User: What surface of the target does this minibinder cover? These are the sequences.

Target, a DUF4325 domain-containing protein from Pseudomonadota: MSVFNIGQQFSNDPQGRYYSDGKGSGEEFREKHLKAKLSELASGETLTIILDDDVDGYGSSFLTEGFAGMVKYGYMKADVLLSKIQFKYSDSDFAFYEKKVRQYISEAKFDSKKYEPTKPFGAA

Starting binder: MSDEEKAIDLIRKSDEFVDRNVARMRKLPPFGEDFLLTVRFILDYAEAFNVDLPAVLERIRRR

Predicted starting complex, target first:
Amino acid sequence: MSVFNIGQQFSNDPQGRYYSDGKGSGEEFREKHLKAKLSELASGETLTIILDDDVDGYGSSFLTEGFAGMVKYGYMKADVLLSKIQFKYSDSDFAFYEKKVRQYISEAKFDSKKYEPTKPFGAA
Amino acid sequence: MSDEEKAIDLIRKSDEFVDRNVARMRKLPPFGEDFLLTVRFILDYAEAFNVDLPAVLERIRRR
Repeated sequence: MSVFNIGQQFSNDPQGRYYSDGKGSGEEFREKHLKAKLSELASGETLTIILDDDVDGYGSSFLTEGFAGMVKYGYMKADVLLSKIQFKYSDSDFAFYEKKVRQYISEAKFDSKKYEPTKPFGAA
Repeated sequence: MSDEEKAIDLIRKSDEFVDRNVARMRKLPPFGEDFLLTVRFILDYAEAFNVDLPAVLERIRRR
């Protein structure tokens, strides 16, 4: 079983699209965490993403760039990505964010944009 | 938690969600891709949680 806890392992305030938007962006989440976690999965294994552990909510740009960016930049087809992720939350209000993520993934066009890293916020 | 307490909590969370996302929306170029993404996000939230849609539309419209 593979698990990624966004609040504990990434950010308590995941928002923003690109590195240039600050820490906790969708670009950062995808490039530094999600790609690696998905590549580590064994055949038939899924990644369980915990959404509500010390996180009040998510920004639409974070969800789109973080998750649907996997499809947009050609890392993974939408159907494959949808089959490999599951979401976990005890606060039922977070079902909204799961629904939006699945929608953004489904609407993304595979390999429709080339990924070019943005400049990190501040010094780095 | 009682049903009444859950309803009051939802109203508080909903107000915070809409305020936060309208503020984000207003910093974006009007009718740009991210502006429209944010508007859709707010409207989808209002539908999902039965937030007063006319009130949400008024907040989006600007004042």

Expert: It covers a patch of helices and loops where aromatic side chains lie among charged and polar ones, using its own first two helices. All structures and binding effects here come from computation, not measurement.

User: The first mutant changes the binder's lysine 13 to histidine and arginine 24 to serine. What do those residues touch?

Expert: In helix 1, Lys13 forms salt bridges with target Asp91 and Asp93, and Arg24 hydrogen-bonds to target Gln15. Computed binding goes down sharply. The binder shifts, His13 only grazes target Asp56, and Ser24 hydrogen-bonds to target Arg17. Either lost positive charge could be responsible.

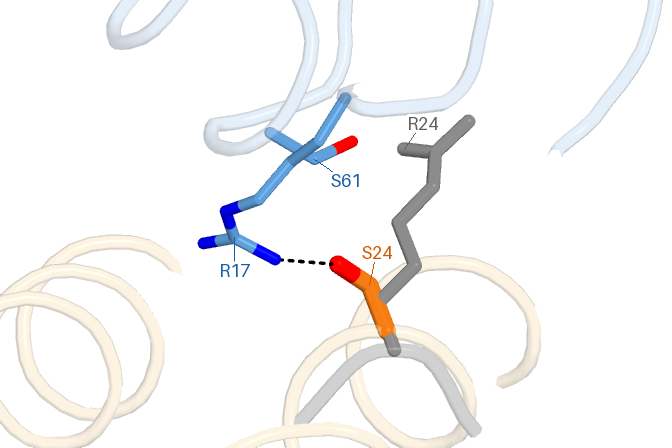
Arginine 24 to serine near target Arg17 and Ser61, with the old binder overlaid on the new pose, the old side chain gray, the new orange and target residues blue. Throughout, dashed lines are the polar contacts of just the one model drawn; some don't hold up in repeat predictions, and the text doesn't count them.

User: What about lysine 6 to arginine with aspartate 19 to glutamate?

Expert: Neither helix 1 residue has a steady target contact. The pair is predicted to be beneficial and becomes the running best. The new side chains also lack steady partners, so contacts leave the gain unexplained.

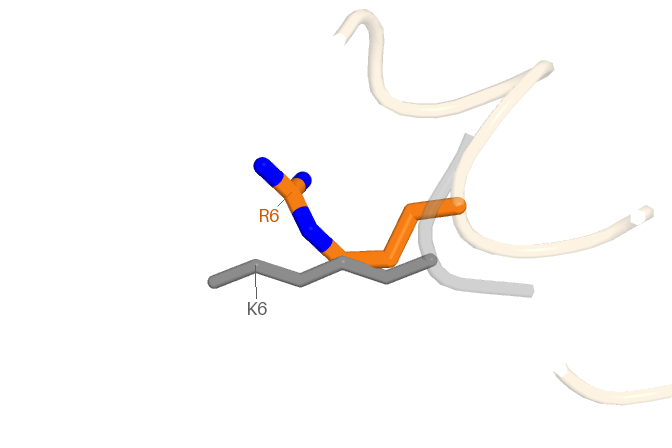
Lysine 6 to arginine, with no target residue close enough to draw.

User: And lysine 13 to leucine?

Expert: Lys13 pairs with target Asp91 and Asp93. Predicted affinity decreases, so the running best stands. Leucine only brushes Asp93, and a hydrocarbon side chain probably suits this acidic spot poorly.

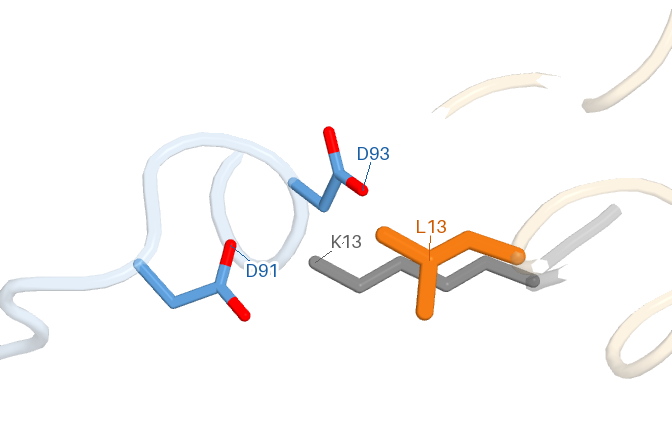
Lysine 13 to leucine beside target Asp91 and Asp93.

User: How does arginine 24 to glutamine fare?

Expert: Arg24 hydrogen-bonds to target Gln15. This mutant comes out behind in the prediction. Gln24 lightly touches target Gly16, Arg17, Asp21 and Ser61, while contacts elsewhere rearrange. Shorter and uncharged, it seems unable to hold that loop as arginine does.

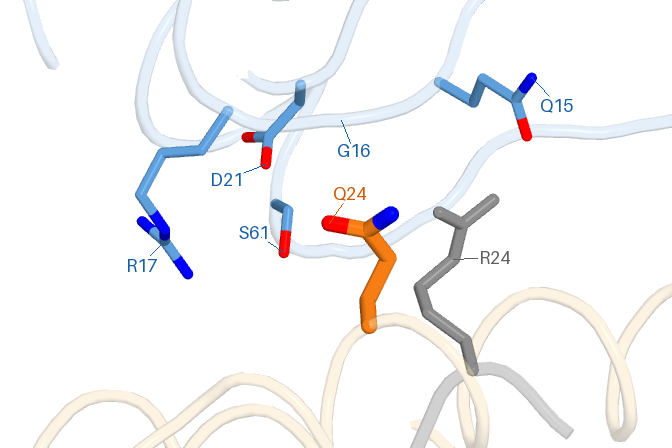
Arginine 24 to glutamine near target Gln15, Gly16, Arg17, Asp21 and Ser61.

User: Leucine 37 to methionine with phenylalanine 41 to glutamine?

Expert: In helix 2, Leu37 rests against target Ser60 and Tyr104, while Phe41 nestles among target Tyr58, Gly59, Ser60, Leu63, Phe96, Tyr97 and Lys100. The pair is expected to reduce affinity greatly, and no reliable binding arrangement emerges. A polar amide in that largely hydrophobic pocket is the likelier cause, though methionine may contribute.

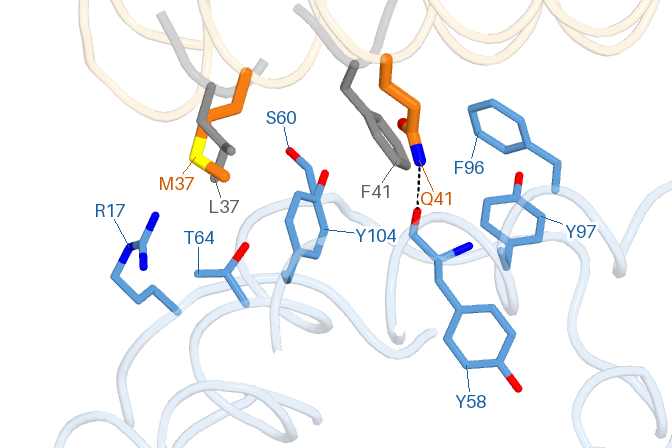
Leucine 37 to methionine and phenylalanine 41 to glutamine near target Tyr58, Ser60, Phe96, Tyr97 and Tyr104.

User: What happens with aspartate 52 to serine?

Expert: Asp52 sits in a binder loop without a steady target partner. Computed binding goes up, making this the running best. Ser52 has no partner either, but binder Arg6 now forms a salt bridge with target Asp93, binder Asp9 nears that same carboxylate, and binder Ala48 meets target Phe96. Removing a negative charge may ease the approach to the acidic patch.

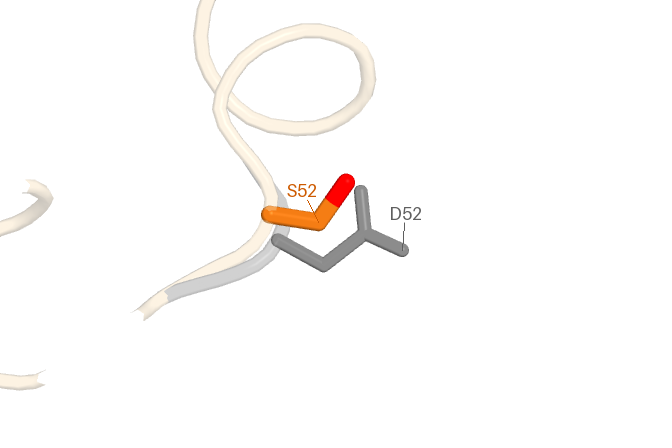
Aspartate 52 to serine, with no target residue within drawing range.

User: Phenylalanine 31 to serine, alanine 55 to glutamate and arginine 61 to lysine together?

Expert: Phe31 is in a binder loop, the others are in helix 3, and none steadily touches the target. The mutant is predicted to be strongly deleterious. The new residues form no lasting contacts, yet the binder moves and loses salt bridges from Arg6 and Lys13, suggesting an indirect effect.

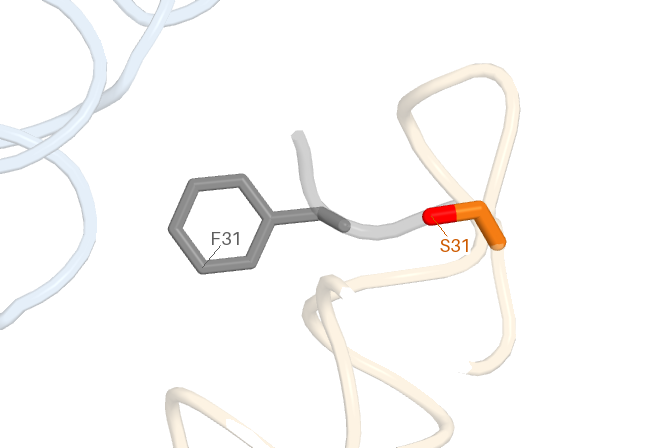
Phenylalanine 31 to serine, with the old binder overlaid on the new pose and no target residue nearby.

User: Aspartate 15 to alanine, arginine 40 to glutamine and alanine 55 to glutamate?

Expert: These sit one in each helix, and none has a steady target contact in the running best. Predicted affinity increases, so all three are carried forward. No new contact explains the gain, and no single replacement can be credited.

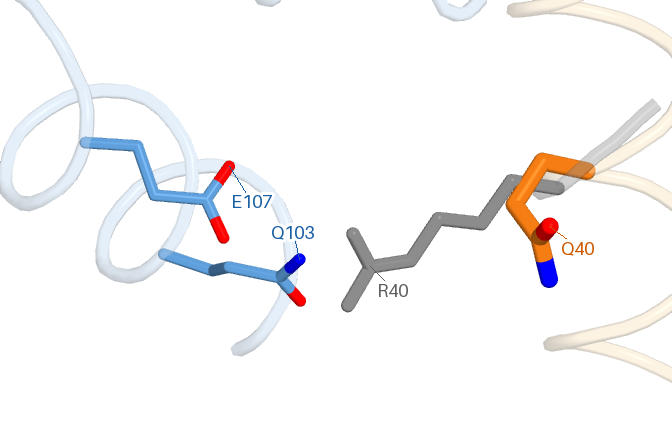
Arginine 40 to glutamine near target Gln103 and Glu107.

User: What about arginine 24 to lysine?

Expert: Arg24 now forms a salt bridge with target Asp13, besides hydrogen-bonding to and lying against target Gln15. The mutant comes out far behind in the prediction. Lys24 holds neither partner, and the binder shifts. Charge alone seems insufficient; arginine's reach and broad hydrogen-bonding tip probably matter.

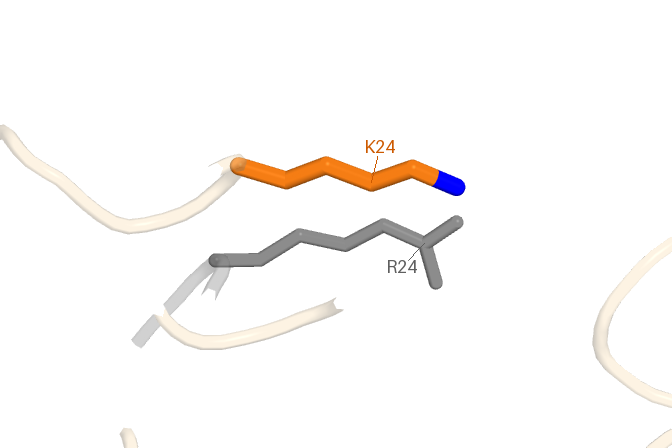
Arginine 24 to lysine, with the old binder overlaid on the new pose and no target residue nearby.

User: And phenylalanine 41 to methionine?

Expert: Phe41 fills the pocket lined by target Tyr58, Leu63, Phe96 and Tyr97. The replacement is expected to reduce affinity. Methionine keeps target Ser60, Phe96 and Lys100 but loses Tyr58, Gly59, Leu63 and Tyr97. A flexible hydrophobic chain apparently fills the space less well than a ring.

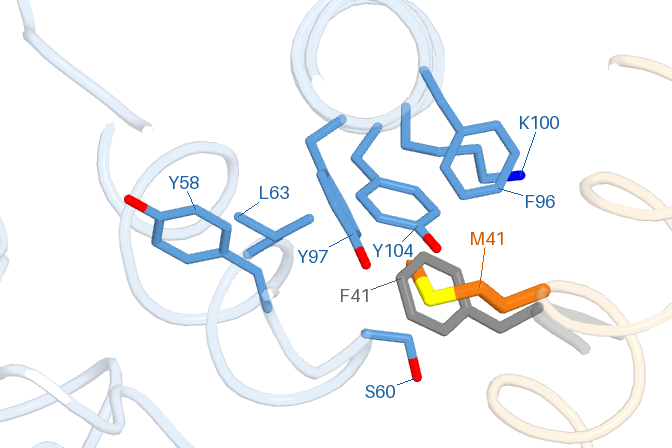
Phenylalanine 41 to methionine among target Tyr58, Leu63, Phe96, Tyr97 and Lys100.

User: Phenylalanine 17 to tyrosine with tyrosine 45 to arginine?

Expert: Binder Phe17, in helix 1, lies against target Phe96 and Tyr97, and Tyr45, in helix 2, also meets Phe96. Predicted affinity decreases steeply, leaving no dependable placement. The added hydroxyl, the added charge or both may disrupt this aromatic cluster.

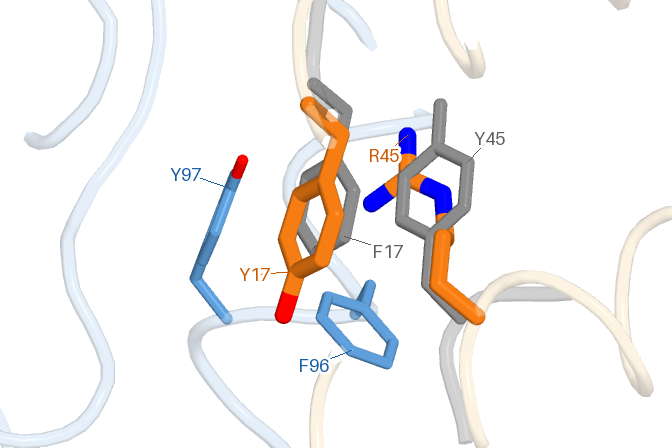
Phenylalanine 17 to tyrosine and tyrosine 45 to arginine, overlaid on the earlier pose near target Phe96 and Tyr97.

User: How about phenylalanine 49 to lysine?

Expert: Phe49, in helix 2, leans on target Asp93 and Phe96. Computed binding goes down sharply, and the model finds no convincing complex. Although lysine could in principle pair with Asp93, covering Phe96 probably matters more.

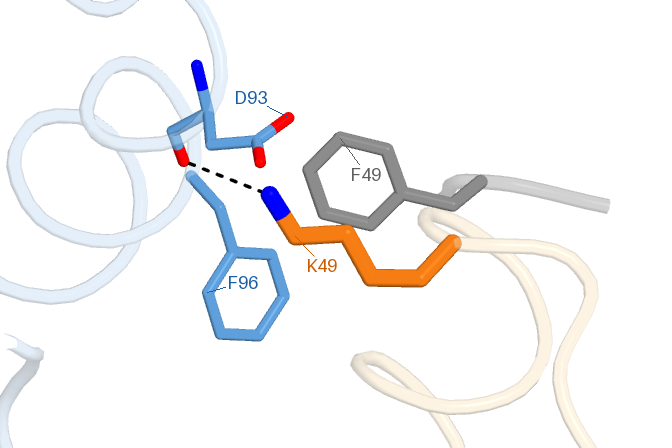
Phenylalanine 49 to lysine beside target Asp93 and Phe96.

User: Phenylalanine 17 to asparagine, aspartate 34 to glutamate and phenylalanine 41 to tyrosine?

Expert: Binder Phe17 contacts target Phe96 and Tyr97, Asp34 in helix 2 pairs with target Arg17, and Phe41 occupies the pocket. The trio is predicted to be strongly deleterious. In a shifted pose, Asn17 makes only glancing contacts, and Glu34 keeps its salt bridge but nears the target's like-charged Glu65. Tyr41 hydrogen-bonds to the backbone of target Tyr58 but loses Leu63 and Tyr97. Weaker aromatic packing is a plausible cause.

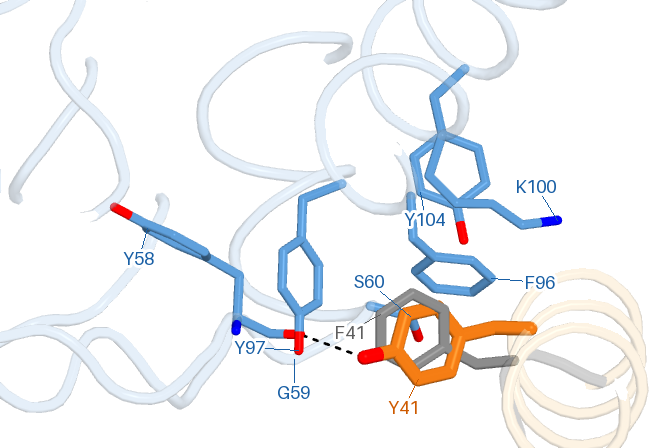
Phenylalanine 41 to tyrosine among target Tyr58, Ser60, Phe96, Tyr97 and Lys100.

User: Phenylalanine 41 to glutamate?

Expert: The ring spans the pocket from target Tyr58 to Lys100. Predicted affinity decreases greatly, with no trustworthy pose. Burying a carboxylate probably costs more than pairing with Lys100 could repay.

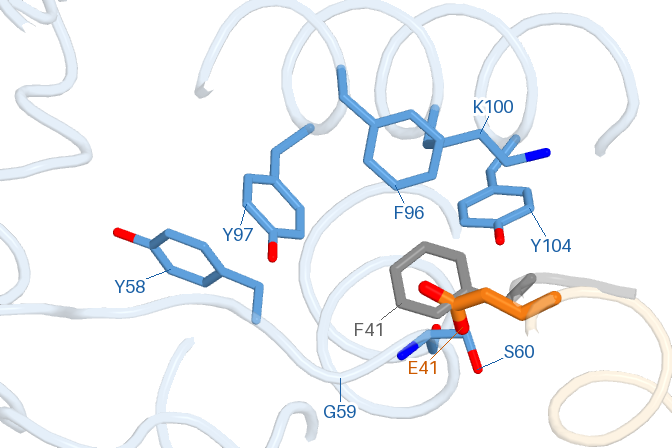
Phenylalanine 41 to glutamate, overlaid on the earlier pose near target Tyr58, Phe96, Tyr97 and Lys100.

User: Arginine 24 to leucine with tyrosine 45 to glutamine?

Expert: Arg24 holds target Asp13 and Gln15, and Tyr45 rests on target Phe96. This mutant comes out far behind in the prediction and cannot be placed with confidence. Leucine cannot form arginine's polar bonds and glutamine lacks a ring, so either could contribute.

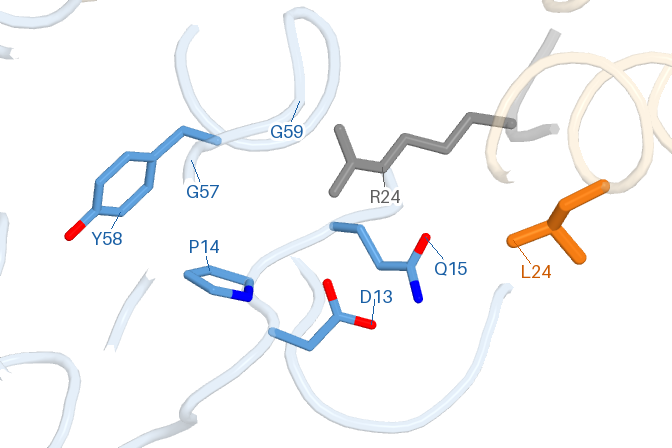
Arginine 24 to leucine, overlaid on the earlier pose near target Asp13, Pro14 and Gln15.

User: And lysine 13 to glutamine?

Expert: Lys13 bridges target Asp91 and Asp93. The replacement is expected to reduce affinity greatly. Gln13 hydrogen-bonds to Asp93, but both salt bridges are gone. As with leucine, the missing positive charge is the likely reason.

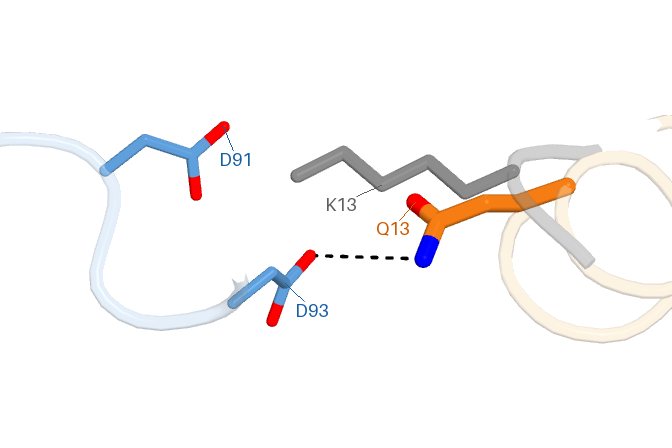
Lysine 13 to glutamine beside target Asp91 and Asp93.

User: What about asparagine 21 to valine?

Expert: Asn21, in helix 1, has no steady target contact. Computed binding goes down steeply, and no reliable pose remains. Contacts do not explain this, though branched valine may fit the helix poorly.

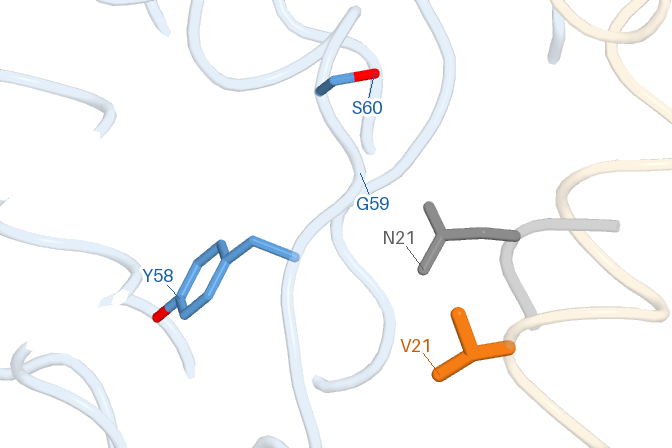
Asparagine 21 to valine, overlaid on the earlier pose near target Tyr58, Gly59 and Ser60.

User: Phenylalanine 31 to serine on its own?

Expert: This loop residue has no lasting target partner. The replacement is predicted to be strongly deleterious. Ser31 gains no partner, the binder shifts, and Arg6 and Lys13 lose their salt bridges. Phe31 may support the binder's own shape, and its loss could account for the earlier mutant containing Ser31.

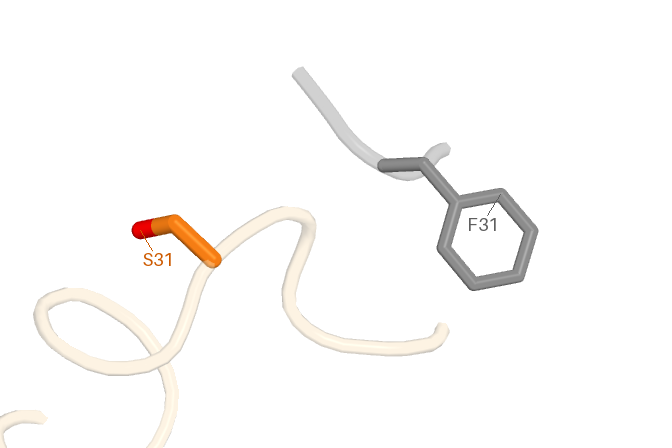
Phenylalanine 31 to serine alone, with the old binder overlaid on the new pose and no target residue nearby.

User: Phenylalanine 41 to tyrosine, tyrosine 45 to phenylalanine and phenylalanine 49 to asparagine?

Expert: All three touch target Phe96, with Phe41 also filling the pocket and Phe49 meeting target Asp93. Predicted affinity decreases sharply. Tyr41 keeps most pocket contacts and hydrogen-bonds to the backbone of target Tyr58, and Phe45 still meets Phe96, but Asn49 loses touch with the target. That lost ring is the leading suspect, although the replacements are not separated.

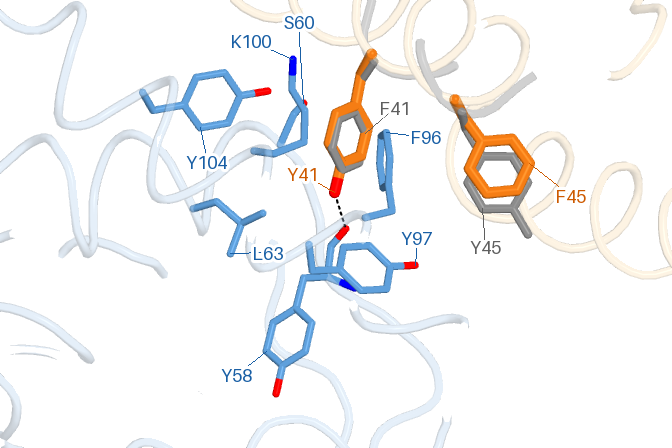
Phenylalanine 41 to tyrosine and tyrosine 45 to phenylalanine near target Tyr58, Leu63, Phe96 and Tyr97.

User: Which design is best overall?

Expert: The one combining lysine 6 to arginine, aspartate 15 to alanine, aspartate 19 to glutamate, arginine 40 to glutamine, aspartate 52 to serine and alanine 55 to glutamate. It comes out far ahead of the start in the prediction, with a confidently modelled interface.

Its sequence: MSDEERAIDLIRKSAEFVERNVARMRKLPPFGEDFLLTVQFILDYAEAFNVSLPEVLERIRRR

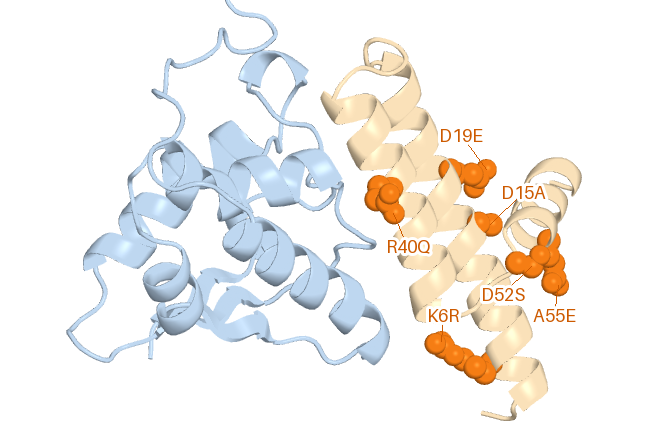
The final complex, with the target pale blue, the binder pale orange and side chains that differ from the start as orange spheres.

User: So what does this target want from a binder?

Expert: The predictions favor an aromatic core around target Phe96 and Tyr97, with binder Phe41 in the pocket and Phe17, Tyr45 and Phe49 alongside, though positions 17 and 45 change only in combinations. At the rim, they favor binder Lys13 facing target Asp91 and Asp93, and Arg24 facing target Asp13 and Gln15. Binder Arg6, Asp34 and Asp44 add salt bridges to target Asp93, Arg17 and Lys100, respectively.

The predicted gains come from positions with no steady target contact when changed, yet binder Asn21 and Phe31 are best kept. The predictions disfavor polar or charged replacements in the aromatic core, an uncharged residue at 13, and even lysine in place of arginine at 24.